Biochemist: The target is a DUF779 domain-containing protein: MMVDKVTATEATLELIEFLKKKHGNELMFHQSGGCCDNSAANCYLSGELTIGPGDEYLGAIGGCPFYMSKSQYEYWKHTQLIIDVIDGHGGTFSLEGPEGKAFHTRSRVFTDEELAELSSAKN

The starting design is a 65-residue minibinder: QLYSLKEQREIIEIMMEAFKDDREMYRALKEFYDEFLRYEGSAEEFQRKHSAMFRYYRYYRELNQ

The predicted pose of the binder on its target:
Amino acid sequence: MMVDKVTATEATLELIEFLKKKHGNELMFHQSGGCCDNSAANCYLSGELTIGPGDEYLGAIGGCPFYMSKSQYEYWKHTQLIIDVIDGHGGTFSLEGPEGKAFHTRSRVFTDEELAELSSAKN
Amino acid sequence: QLYSLKEQREIIEIMMEAFKDDREMYRALKEFYDEFLRYEGSAEEFQRKHSAMFRYYRYYRELNQ
């Protein structure tokens, strides 16, 4: 089984579908700075944040690409990001904020087996 | 929708007042405002570069008015 660097709870997938219905299907995510656990994942319309050589692609949630800075990824590469939803005002200019919601990042450390698989897939 | 530079200034000032008690949002809006005050190009270019903020304003107003 492939090991995902980022996953989403059912609540997150439901909120993504809601936002897609309101704003169109082309959404994107960028992880906020700081500690990934108990932090914000920011949701934008595609193109609202320019992705460049300093950004790392982690995968997709709800069909939306998910990025974080490469420097931050070096700190977090041993963890899986698990995107959840809480009540709140979202990250800065994040699409869900006016809905009174916040995409909320949880993390867990990969097992040794998962880390080995991730290293093999990179080749 | 394209906002004129005058409208963009007004929008930023409205947002700063609305979020004056939200430290993180206000700091982001203040940085945005400082960039706007230095800006010497077209309204279209500024709005495109900062489209998330202007989209947030439109959506926020729609839900709160």

How does it sit?

Structural biologist: Helices 2 and 4 face the target. Binder M25, L29, M53 and Y56 gather around F93 in a target loop, while binder A52 rests against target Y44 and E48. Binder R55 forms a salt bridge with target E48 and a hydrogen bond to the backbone of target F93. Farther along, binder Y59 and L63 meet target P98. These structures, like every gain, loss or tie we discuss, are computational estimates, not measurements.

Biochemist: In the first trial, which way, if any, would Q1P+A52Q move binding?

Structural biologist: Downward, by prediction. Binder Q1 has no lasting target contact, whereas A52 lies against target Y44 and E48. The variant cannot be placed reliably. Glutamine may crowd that spot, but the two mutations aren't tested separately.

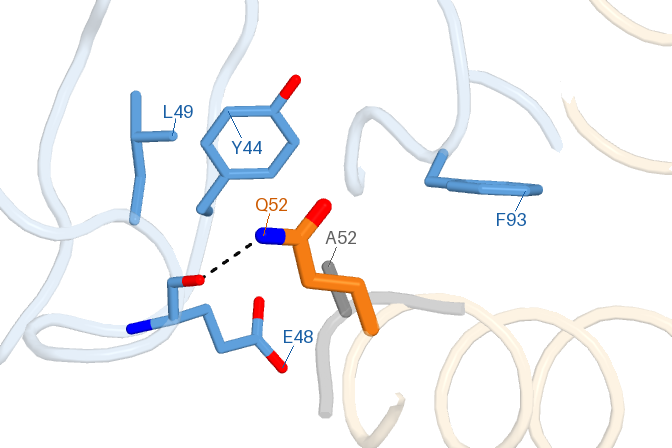
A52Q is shown near target Y44, E48 and F93, with the old side chain gray, the new one orange and target residues blue. Each close-up shows one of several predicted models, with close polar atoms joined by dashes; the text goes by what most predictions agree on, which may be fewer bonds.

Biochemist: Is S51A+Y59T expected to increase affinity?

Structural biologist: No, little change is expected, so the baseline stays. Binder A51 rests on target E48, which serine only grazes. Binder Y59 touches target K22, H23, P98 and E99, hydrogen-bonding to the last, while threonine keeps only P98. Either those extra tyrosine contacts are worth little or the mutations offset each other.

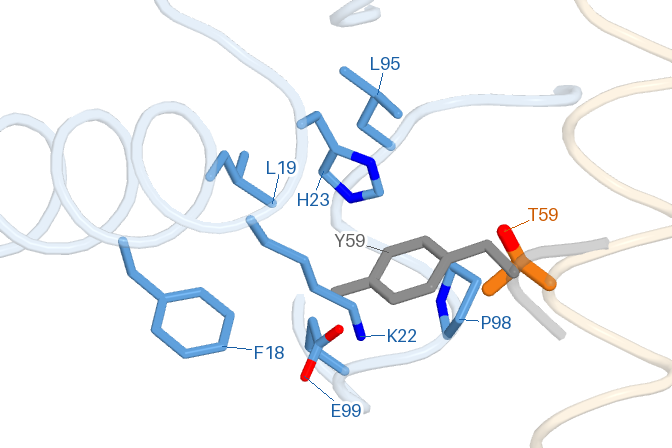
Y59T is shown with target K22, H23, P98 and E99.

Biochemist: If we swap in M53Y+Y59K, does the binder hold on any differently?

Structural biologist: Yes, its predicted hold is far weaker. Binder M53 normally meets target F93, and Y59 the patch around target K22, but no dependable arrangement emerges for their replacements. Tyrosine could be too bulky, or the new lysine could repel the target's.

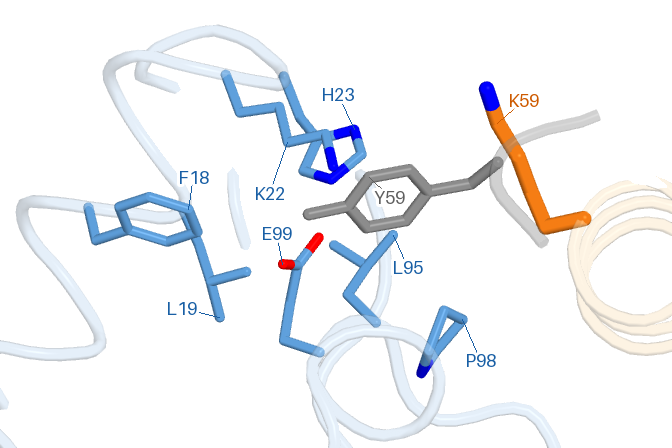
Y59K is shown with target K22, H23, P98 and E99.

Biochemist: Does A52Y bind more tightly than the baseline?

Structural biologist: No, less tightly in the model, and its placement is uncertain. This mutation stands alone, so position 52 is responsible. I infer that the space against target Y44 and E48 suits alanine's methyl group better than a large ring.

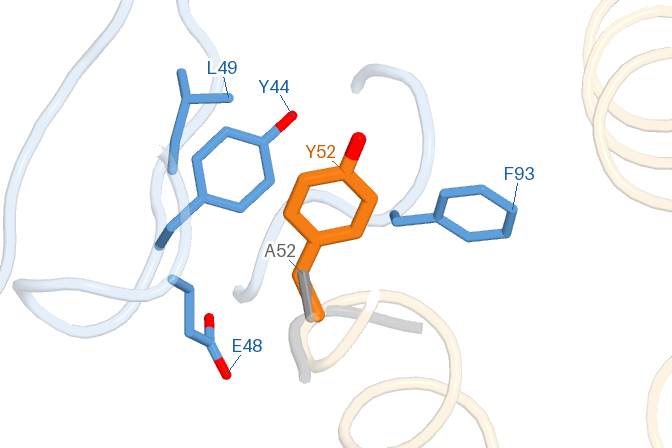
A52Y is shown beside target Y44 and E48.

Biochemist: Should M53L+R55M keep, gain or lose binding?

Structural biologist: It is predicted to lose a great deal, with no clear docking position. Leucine changes the shape offered to target F93. Methionine might still touch target L95, as R55 does, but cannot reproduce its salt bridge or hydrogen bond. Either mutation could contribute.

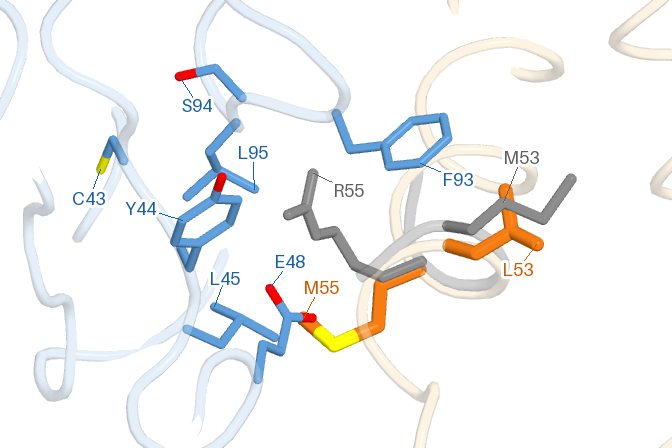
M53L+R55M is overlaid on the baseline pose near target E48, F93 and L95.

Biochemist: If R55G were built, would it beat the baseline?

Structural biologist: Probably not; it is predicted to fall far short, without a trustworthy pose. Glycine removes the whole side chain that links target E48, L95 and the F93 backbone. That loss is the likely cause, though glycine's flexibility may also loosen helix 4.

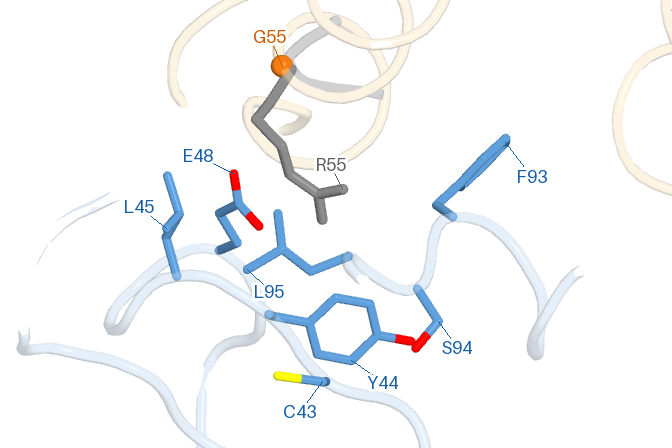
R55G is overlaid on the baseline pose near target E48, F93 and L95.

Biochemist: In what direction, if any, would Y59D move binding?

Structural biologist: Sharply upward in the prediction, making it the new baseline. Aspartate keeps target P98 and gives up tyrosine's contacts with target K22, H23 and E99. Elsewhere, binder F19 and D22 now meet target H89, with D22 forming a hydrogen bond. Threonine also keeps only P98, yet its variant gains nothing, so local contacts don't explain this. Negative charge may suit nearby target K22, although no salt bridge appears.

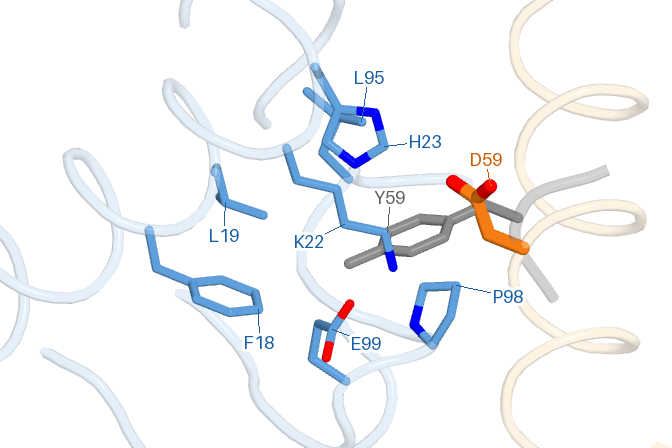
Y59D is shown with target K22, H23, P98 and E99.

Biochemist: Is D22E+A52E expected to raise affinity?

Structural biologist: No, a large decrease is expected, and the binding geometry is unresolved. Lengthening binder D22 could disturb its hydrogen bond to target H89. Replacing A52 with glutamate adds bulk and negative charge beside target E48, itself an acid. Both explanations are plausible.

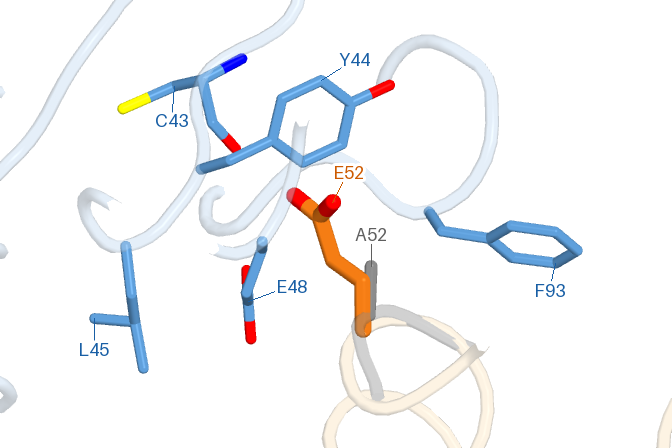
A52E is overlaid on the baseline pose near target Y44 and E48.

Biochemist: With S51A+A52P, does the binder hold on any differently?

Structural biologist: Yes, its computed grip weakens. Binder position 51 still grazes target E48, and proline retains alanine's contacts with target Y44 and E48, but binder A28 loses the contact it makes with target F93 in the baseline. Proline lacks the backbone hydrogen a helix uses, so it may distort helix 4.

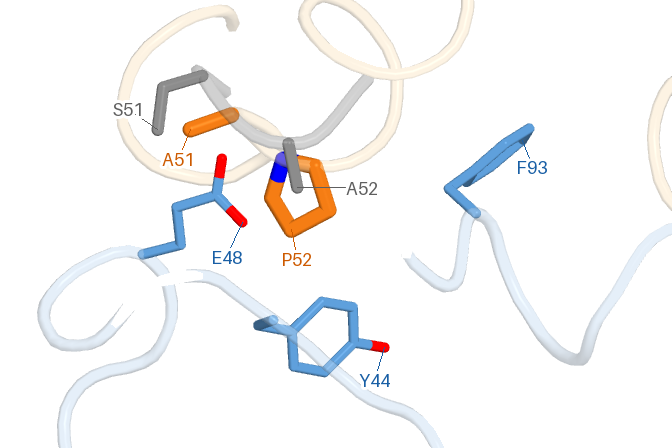
S51A+A52P is shown with target Y44, E48 and F93.

Biochemist: Does A28N+R55W bind more tightly than the baseline?

Structural biologist: No, far less tightly by prediction, and no convincing complex results. Asparagine brings a polar group where binder A28 meets the ring of target F93. Tryptophan removes the charge R55 offers target E48. The trial doesn't separate their effects.

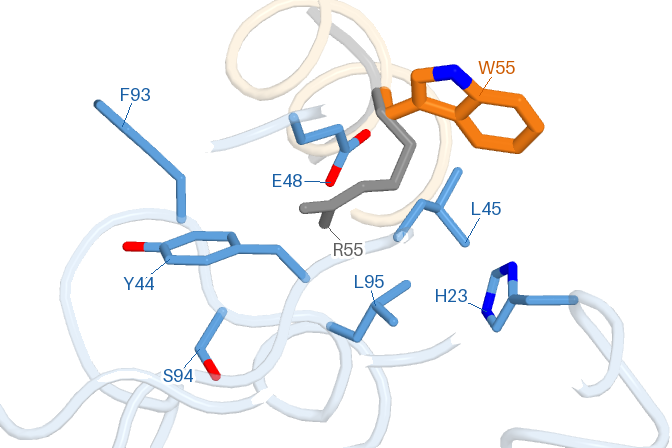
R55W is overlaid on the baseline pose near target E48, F93 and L95.

Biochemist: Is F32I+S51A expected to keep, gain or lose binding?

Structural biologist: It is expected to gain, and both mutations join the baseline. Binder I32 touches target F93, as phenylalanine does, and position 51 still just brushes target E48. Binder F19 and D22 actually let go of target H89. Isoleucine might fit the target ring better, or alanine might steady helix 4, but the contacts don't account for the gain.

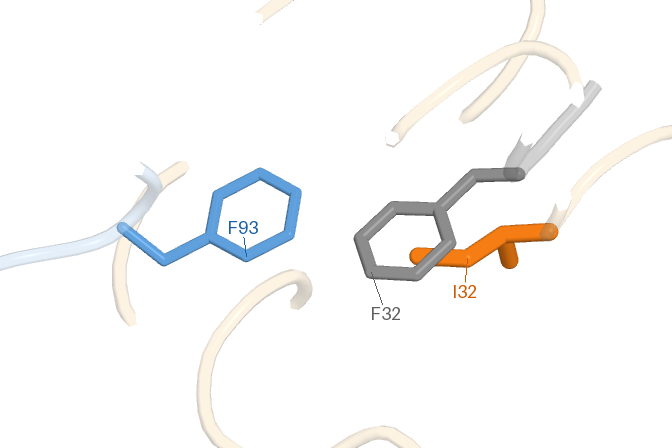
F32I is shown beside target F93.

Biochemist: Assuming L29W+Y60M were built, would it beat the baseline?

Structural biologist: Probably not; its modelled binding is far worse. Binder M60 reaches target P98, where Y60 has no stable contact, and W29 keeps leucine's contact with target F93. However, binder M25 loses target T92 and F93, and binder A28 also leaves that ring. The bulky tryptophan may be pushing its neighbours away.

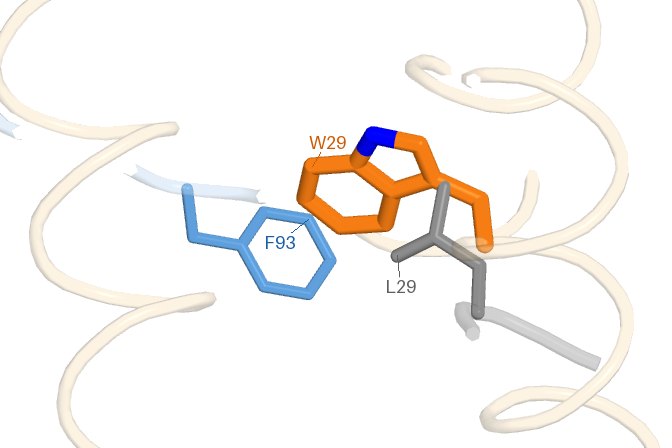
L29W is shown beside target F93.

Biochemist: Which way, if any, would M25Y+R55W move binding?

Structural biologist: Steeply downward, the prediction says, leaving the pose in doubt. A rigid ring replaces flexible binder M25 against target T92 and F93, and the salt bridge to target E48 becomes impossible. With arginine gone too, we can't judge M25Y itself.

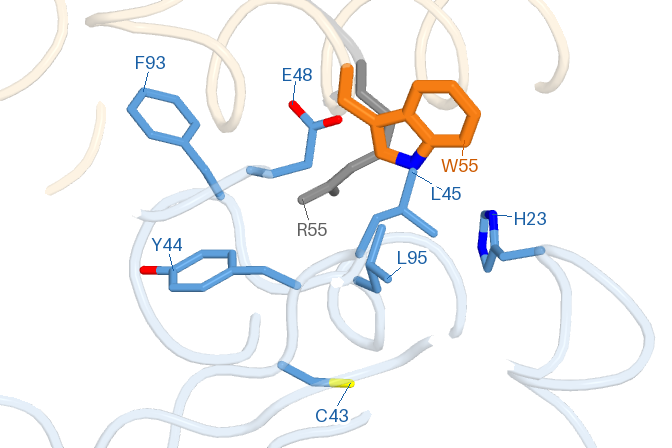
R55W is shown with target E48, F93 and L95.

Biochemist: Should we expect M53V+R55F to increase affinity?

Structural biologist: No, a large drop is expected, with no reliable view of the new contacts. Valine is shorter than binder M53 and may not reach target F93. Phenylalanine's side chain can neither pair with the charge of target E48 nor hydrogen-bond to the target backbone.

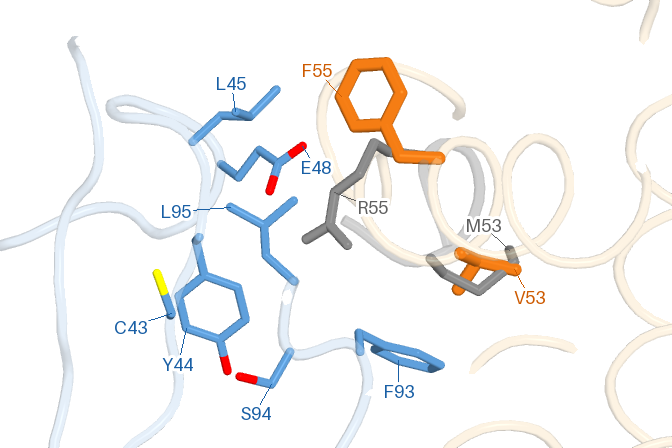
M53V+R55F is overlaid on the baseline pose near target E48, F93 and L95.

Biochemist: If we swap in E40G, does the hold change?

Structural biologist: Not really; it is predicted to be about the same, and the mutation isn't kept. Binder position 40 lies in a loop, and neither residue there engages the target consistently, which probably explains the tolerance.

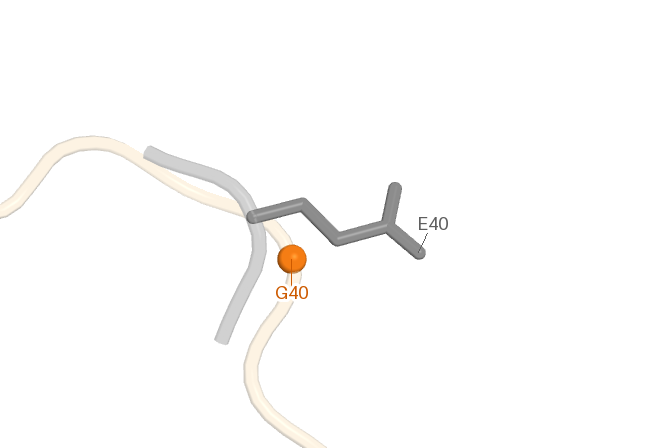
E40G is shown with no target residue close enough to draw.

Biochemist: Does M15V+R55H bind more tightly than the baseline?

Structural biologist: No, much less tightly in the model, which can't settle on a placement. Binder M15, in helix 1, only skims target F93. Histidine is shorter than arginine and mostly uncharged at neutral pH, so it probably can't bridge target E48 and the F93 backbone. M15V may contribute too.

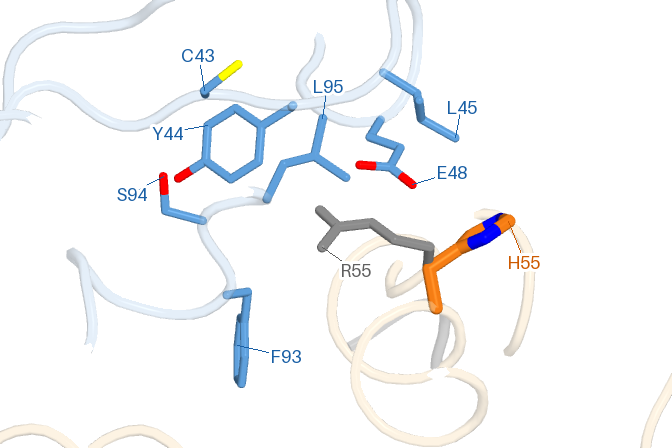
R55H is overlaid on the baseline pose near target E48, F93 and L95.

Biochemist: Would R55F alone keep, gain or lose binding?

Structural biologist: A heavy loss is predicted, again without a credible pose. Phenylalanine could offer target L95 a nonpolar surface, but neither of arginine's polar links. Since glycine and a large ring both fare badly on their own, I infer that this position needs charge and hydrogen bonding at the proper reach.

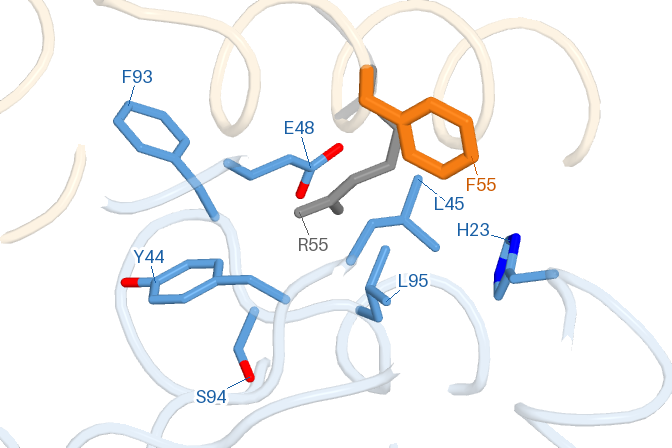
R55F is shown with target E48, F93 and L95.

Biochemist: If M53W were built, would it outdo the baseline?

Structural biologist: Probably not; computed binding falls far short. Tryptophan still touches target F93, but binder M25 loses target T92. A slender, flexible methionine may fit beside the target ring where a broad tryptophan shifts the surrounding packing.

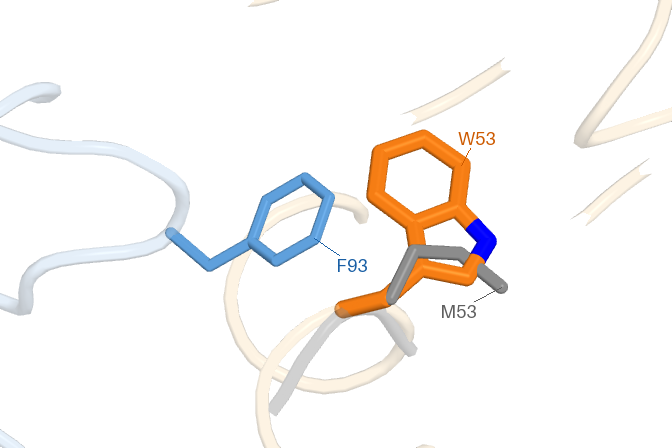
M53W is shown beside target F93.

Biochemist: In what direction, if any, would F36L+Y60W move binding?

Structural biologist: Upward, by prediction, and both are carried forward. Binder W60 rests on target P98, where Y60 makes no lasting contact. Binder D22 regains its hydrogen bond to target H89, and binder Y56 reaches target G97. Aromatic rings often stack well on proline, which could explain the gain. Binder position 36 has no steady target contact either way, but F36L could help indirectly.

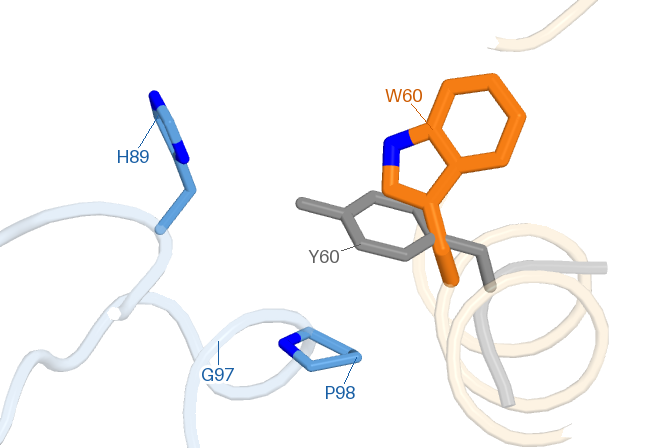
Y60W is shown with target H89, G97 and P98.

Biochemist: Which design comes out best overall?

Structural biologist: The one carrying F32I+F36L+S51A+Y59D+Y60W, which has a confidently modelled interface and is predicted to bind far better than the start: QLYSLKEQREIIEIMMEAFKDDREMYRALKEIYDELLRYEGSAEEFQRKHAAMFRYYRDWRELNQ

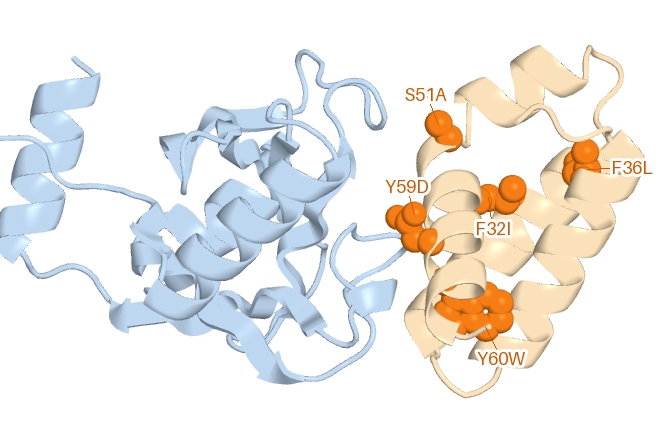
The whole final complex shows the target in pale blue and the binder in pale orange, with side chains that differ from the start as orange spheres.

Biochemist: So what does this target want from a binder?

Structural biologist: The predictions favor a close nonpolar fit around target F93, supplied by binder M25, A28, L29, I32, M53 and Y56. Beside it, they favor a small alanine at binder position 52, against target Y44 and E48, and arginine at 55 to link target E48 with the F93 backbone.

Around target P98, they favor aspartate at binder position 59, alongside L63 and W60, though W60, like I32, is supported only as part of a pair. Binder F19, D22 and Y56 also engage target H89, but one variant improves while losing the F19 and D22 contacts, so those look secondary.

Above all, the predictions argue against replacing binder R55. They also disfavor large rings at binder positions 52 and 53 and, less certainly because the mutations come paired, tryptophan at 29, lysine at 59, and proline or longer polar residues at 52.